Designing a nanobody against a BsuPI domain protein

A tryptophan on one strand of the target offered a broad aromatic surface, and several side chains of a nanobody gathered around it. Our target is an intracellular proteinase inhibitor BsuPI domain-containing protein from the TACK group. The structures and binding effects here were all computed, and only experiments could confirm them.

The target sequence: MMCVIGIMLIPQVYALDPLERVPIEFPRLVNAFNSPVSENVNVNQQVQIASEVTNKQGTIQDFVYIVQIRNEDNIIVSLGWSTGTLQPSQTFSQARSWTPDSPGTYTADIFVWKSFSEPEALSEGKTIKITVS

The starting nanobody: QVQLQESGGGSVQAGGSLKLSCAASGRTFRINAIGWFRQAPGQDREFVATIFRNGNPYYADSVKGRFTISRDNAKNTGYLQMNSLKPEDTAVYYCAADVDDDGSNSGEFDYWGQGTQVTVSS

Structure prediction before any mutation:
Amino acid sequence: MMCVIGIMLIPQVYALDPLERVPIEFPRLVNAFNSPVSENVNVNQQVQIASEVTNKQGTIQDFVYIVQIRNEDNIIVSLGWSTGTLQPSQTFSQARSWTPDSPGTYTADIFVWKSFSEPEALSEGKTIKITVS
Amino acid sequence: QVQLQESGGGSVQAGGSLKLSCAASGRTFRINAIGWFRQAPGQDREFVATIFRNGNPYYADSVKGRFTISRDNAKNTGYLQMNSLKPEDTAVYYCAADVDDDGSNSGEFDYWGQGTQVTVSS
């Protein structure tokens, strides 16, 4: 969109959608060496719930990367987080560990918020379905 | 290093209230987060609520509007006010903490209490 007004020139600038400010990309399971791990996991096998997060904004952005694990009954059985600060266009690899202690089907939910004091989402949430045996 | 002790559990009829306390002792650290989990027999441990050092809470959907978490940073103590209790709230309630011992920007619940029983009868 372009707006051309002689008295006030409004540049053709679109604010990012609120959920596209720090998108979560490539949600995946990895091991401690950052190598891919199958979504079929053994009991007591530690995995990392990893993603890439990129600040698509023109200004610095503080964030919290949140991973919660739900069991088949949608009960949250694990919660972990990491805070950070992204410069414009900067990408961080974020990961949180989880070690399942019971077999079943689990869902890892991944969120990126401004902070716990400002729990405004910067990204669409992502999920990973994990089968534990 | 850090020891957590729950108190305030007991038996109550449905619709009743209980207040749990979680006292942290040991080496003096900043406690980034105090949380509550619960576990009924034969079920996975369930996250209930956490409160961060700045006073902001995060609740599981199953307890929103009924439970209130709070903390007293000077006493290293967390509290869980449980109102409108239901039989499905029956569980052992565990206090958990994330401790800032190295300035890390990462958190998870590394320290756990031994649990306190909450029983809600019909």

Numbering runs sequentially along each chain, without an antibody scheme. That tryptophan, Trp81, met the binder's Ala33, Phe52, Asp98 and Phe109. The binder's CDR3 paired with the backbone of the same strand, CDR2 reached toward the target's Phe116 loop, and the framework rested against target residues Ile75 to Val77.

1. Introducing Y58I into the binder lowered its predicted affinity. In CDR2, the tyrosine had hydrogen-bonded to the target's Gln68 and leaned on Leu79 and Trp113. Isoleucine has neither the ring nor the hydroxyl, a plausible reason for the loss, though this design could not be placed reliably. The starting nanobody remained the current lead.

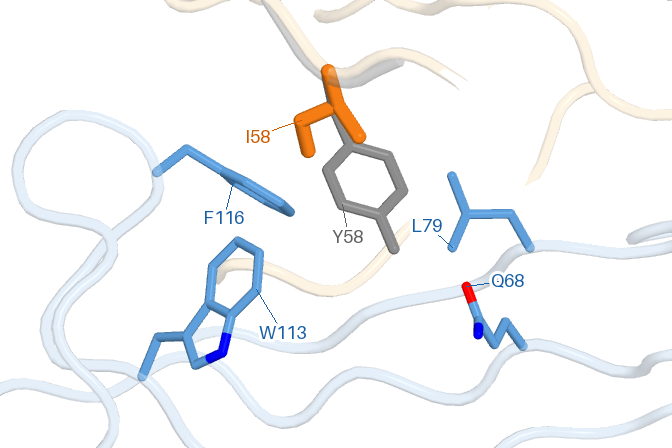
Y58I laid onto the earlier pose, with the old side chain gray, the new one orange, and target residues Gln68, Leu79, Trp113 and Phe116 blue. Only one of the repeated predictions is pictured each time, with dashes for its possible hydrogen bonds; the text goes by what most predictions agree on, which may be fewer bonds.

2. For S106V, the model gave greatly improved binding. This CDR3 serine had hydrogen-bonded to the target's Ser82 and Arg96. Valine rested against Arg96 instead, and the backbone of binder Gly107 lost its bond to that arginine. A beta-branched residue favors an extended backbone, which may have suited this strand pairing. The design became the current lead.

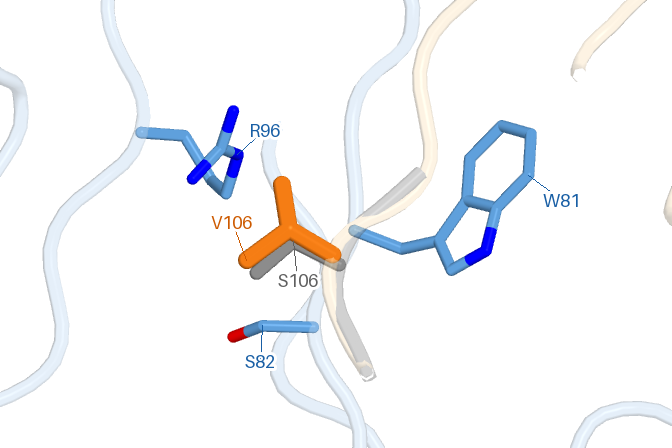
S106V beside target residues Trp81, Ser82 and Arg96.

3. V106Q appeared to impair binding in the prediction. Glutamine kept contact with the target's Arg96, added a hydrogen bond to it, and restored the bond from binder Gly107. So why the decline? Perhaps holding a long, flexible side chain still cost more than those bonds repaid. Valine stayed.

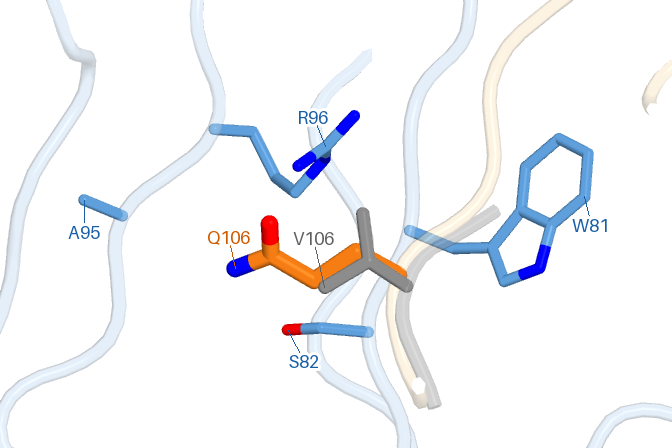
V106Q with target residues Trp81, Ser82, Ala95 and Arg96.

4. Introducing G107V/E108R sharply lowered predicted affinity. In CDR3, Gly107 had made a backbone hydrogen bond with the target's Trp81, and Glu108 a salt bridge with Arg96. No dependable pose emerged afterward. Valine might have crowded the strand, and arginine might have repelled Arg96, but this pair could not separate the two effects.

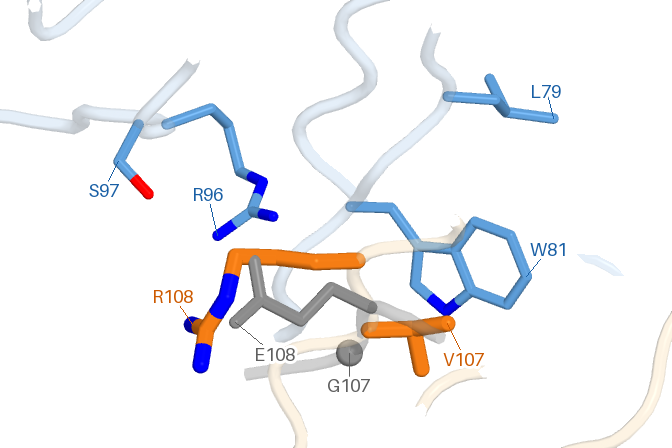
G107V/E108R with target residues Leu79, Trp81, Arg96 and Ser97.

5. The model's verdict on V106E was impaired binding. Where valine had simply lain against the target's Arg96, glutamate added a salt bridge and contact with Ser82, and the bond from binder Gly107 to Arg96 returned. As with glutamine, more contacts did not help, suggesting that shape mattered more here than complementary charge.

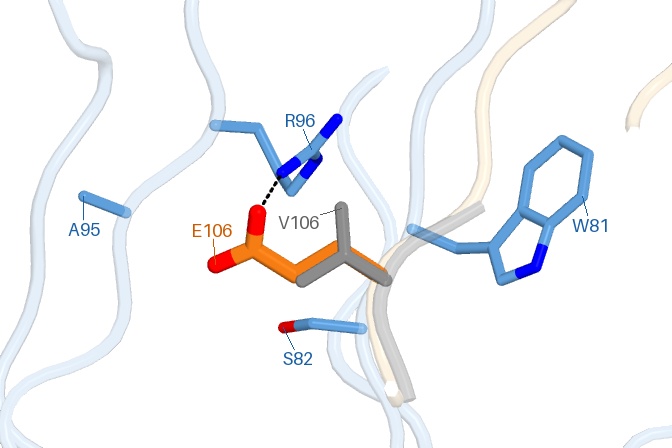
V106E near target residues Trp81, Ser82, Ala95 and Arg96.

6. N54I appeared to improve computed binding. This CDR2 asparagine had only grazed the target's Ser117, and isoleucine lightly brushed both Phe116 and Ser117. Nearby, binder Asn56 traded its contact with Ser117 for a backbone hydrogen bond with Phe116, while binder Val106 eased away from Arg96. The benefit may have come from how the loop settled. This became the current lead, carrying N54I/S106V.

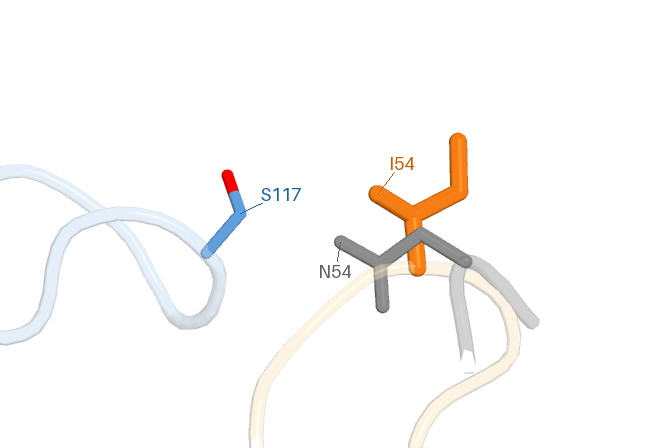
N54I beside target residue Ser117.

7. Introducing F52M/N56R into CDR2 greatly lowered predicted affinity. Methionine still touched the target's Trp81 and Phe116, as phenylalanine had. Arginine kept the backbone bond with Phe116 and also reached Pro119. The contacts alone did not explain the drop, although losing a rigid ring between two aromatic partners was one possibility, and adding a charge was another.

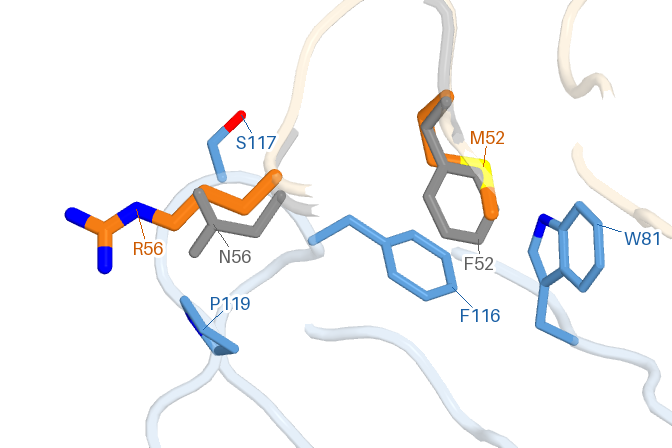
F52M/N56R with target residues Trp81, Phe116, Ser117 and Pro119.

8. For G55V, the model returned severely impaired binding. Glycine had skimmed the target's Phe116 and Ser117, whereas valine found no lasting partner. Binder residues Ile54 and Asn56 now engaged Ser117, and Asn56 lost its backbone bond with Phe116. Glycine allows backbone angles that valine resists, so the mutation probably distorted this part of CDR2.

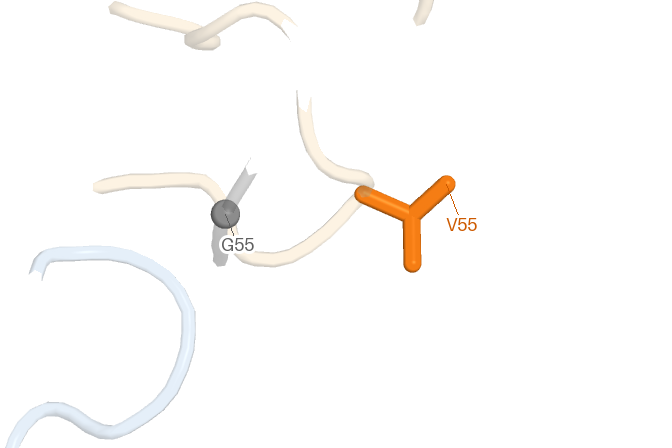
G55V, with the old binder laid onto the new pose and no target residue close enough to draw.

9. F29S/N56F appeared to weaken modelled binding. Position 29, in CDR1, had no persistent target contact before or after. Phe56 exchanged the backbone bond with the target's Phe116 for packing against Phe116 and Pro119, and binder Asn105 lost its side-chain bond to the backbone of Thr83. Removing Phe29 might have disturbed the nanobody's own packing, but neither mutation was tested alone. The pair was dropped.

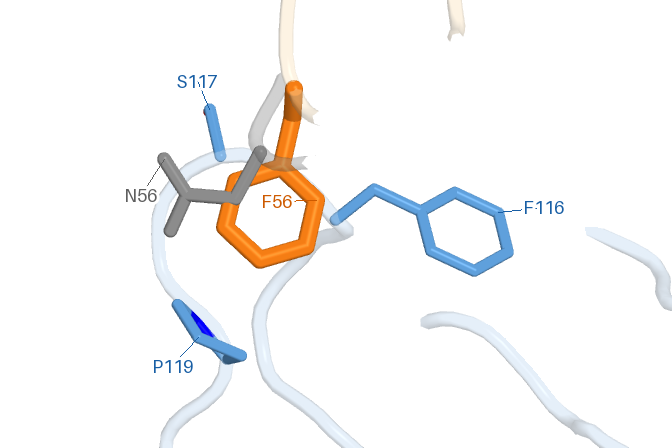
N56F beside target residues Phe116, Ser117 and Pro119.

10. Introducing G107L cut predicted affinity steeply. Glycine had paired with the backbone of the target's Trp81, and with leucine the complex had no trustworthy arrangement. This time the glycine changed alone, which suggested that such a close approach left little room for a side chain.

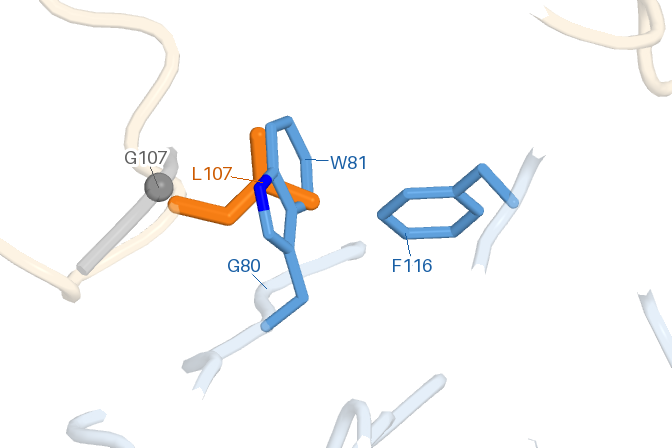
G107L laid onto the earlier pose, with target residues Gly80, Trp81 and Phe116.

11. The computed result for N105Y was weaker binding. Tyrosine preserved the hydrogen bonds from this CDR3 position's backbone to the target's Thr83. What disappeared were the asparagine's side-chain bond to that residue's backbone and its packing there. The small amide seemed to fit where a bulky ring could not.

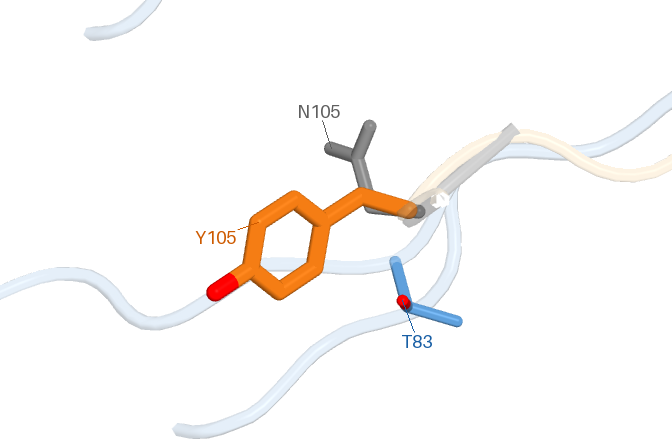
N105Y beside target residue Thr83.

12. N56F/P57T appeared to strengthen predicted binding. Position 56 gave up its backbone bond with the target's Phe116, and the new ring nestled against Trp113, Phe116 and Pro119. Binder Ile54 closed in on Phe116 and Ser117, while framework Phe47 lost contact with Leu79. Neither proline nor threonine at 57 held on to the target. Recall that N56F fared worse alongside F29S: either that partner was costly, or replacing proline helped the ring settle, or both. The two mutations joined the current lead together.

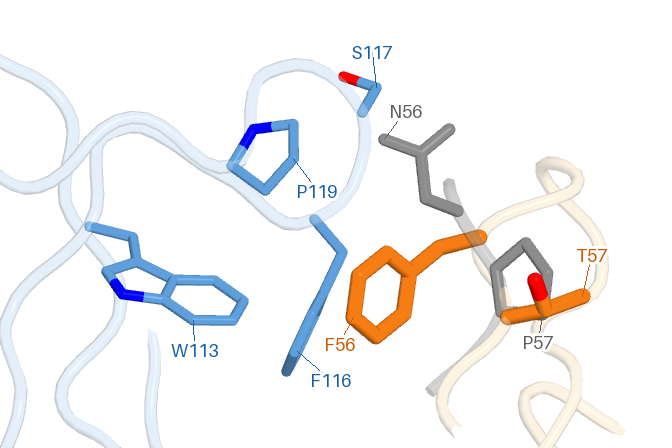
N56F/P57T with target residues Trp113, Phe116, Ser117 and Pro119.

13. Introducing D98R into CDR3 drastically lowered predicted affinity. Aspartate had sat against the target's Trp81, and the arginine design could not be positioned with confidence. A longer side chain of opposite charge may have disrupted the cluster around the tryptophan.

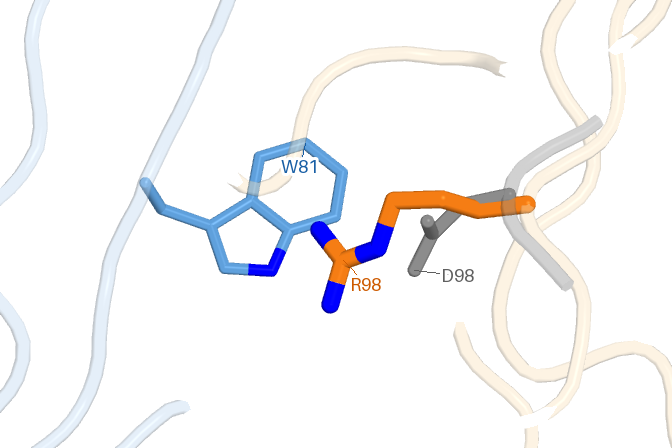
D98R laid onto the earlier pose, beside target residue Trp81.

14. For F52V, the model reported much poorer binding. Valine still reached the target's Phe116 but no longer met Trp81. Elsewhere, binder Phe47 regained Leu79 and binder Tyr58 bonded to Gln68, without making up the loss. Phenylalanine probably served as a bridge between the two target rings, a gap too wide for valine.

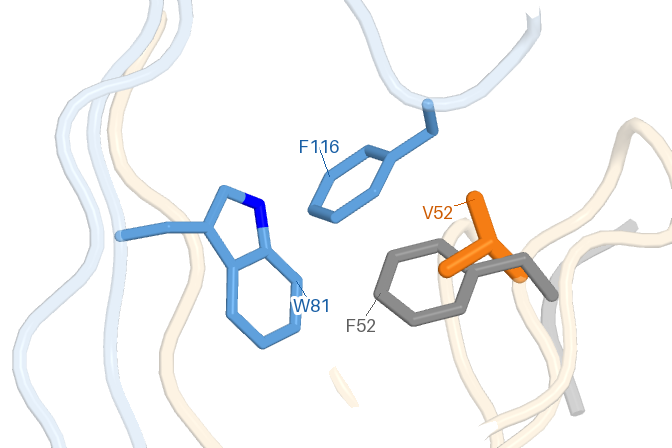
F52V with target residues Trp81 and Phe116.

15. G107F appeared to impair predicted binding severely. Once more, replacing the glycine that paired with the target's Trp81 left no reliable pose. An aromatic ring fared poorly just as leucine had, consistent with a need for glycine's small size or backbone freedom.

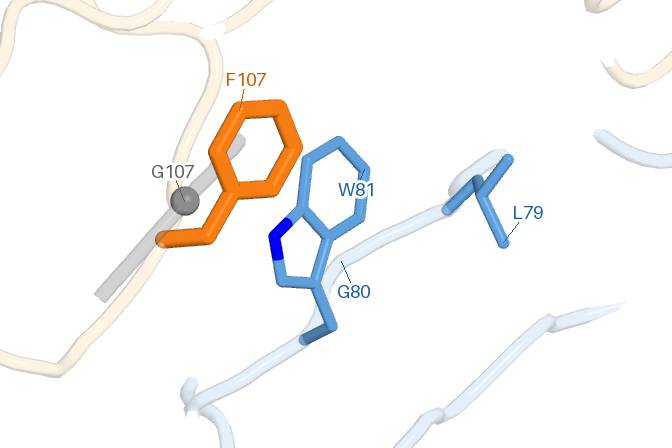
G107F with target residues Leu79, Gly80 and Trp81.

16. Introducing V106T kept predicted affinity about the same. By now valine only brushed the target's Trp81, Ser82 and Arg96. Threonine sat more closely against the last two, binder Gly107 recovered its bond to Arg96, and binder Phe47 again touched Leu79. Threonine shares valine's branching, which serine, glutamine and glutamate lack, so shape seemed the best explanation for the whole series. The current lead kept its valine.

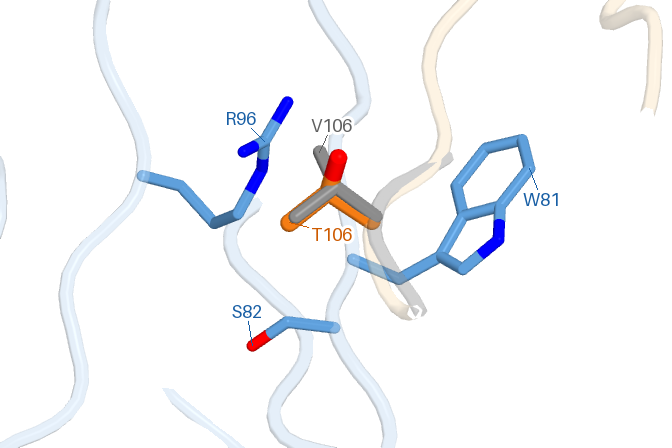
V106T beside target residues Trp81, Ser82 and Arg96.

The best design overall was design 12, which carried N54I/N56F/P57T/S106V. It was predicted to bind far better than the starting nanobody, with a confidently modelled interface.

Its sequence: QVQLQESGGGSVQAGGSLKLSCAASGRTFRINAIGWFRQAPGQDREFVATIFRIGFTYYADSVKGRFTISRDNAKNTGYLQMNSLKPEDTAVYYCAADVDDDGSNVGEFDYWGQGTQVTVSS

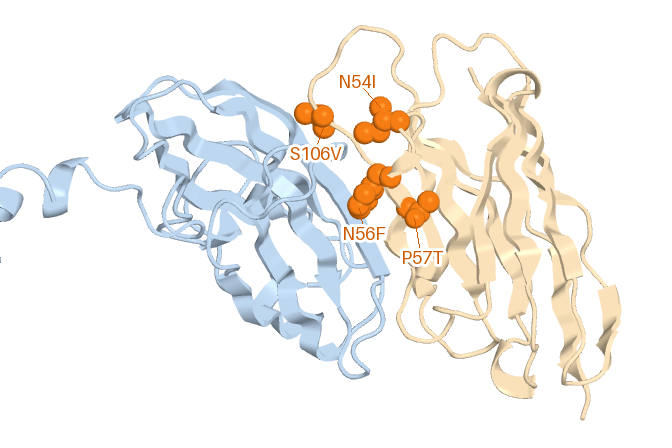
The final complex, with the target pale blue, the binder pale orange, and the side chains that differ from the start as orange spheres.

So what did this target want from a binder? Around its Trp81, the predictions favored keeping the binder's aromatic Phe52 and short Asp98, with the untested Ala33 and Phe109 completing the cluster. Along the strand, they favored asparagine at binder position 105, a compact beta-branched valine or threonine at 106, and glycine at 107. Binder Glu108 supplied the salt bridge to the target's Arg96, though it was never changed alone.

Near the target's Phe116, the predictions favored a hydrophobic isoleucine at binder position 54, glycine at 55, and phenylalanine at 56 when paired with threonine at 57. Tyrosine was preferred to isoleucine at 58, although its contacts had faded by the final design. Framework residues Asp44, Glu46 and Phe47 held the target's Asn71 to Val77 region and were never varied. The changes to avoid, on these predictions, were replacing either glycine, shrinking Phe52, putting arginine at 98 or tyrosine at 105, and lengthening the side chain at 106 for extra polar contacts.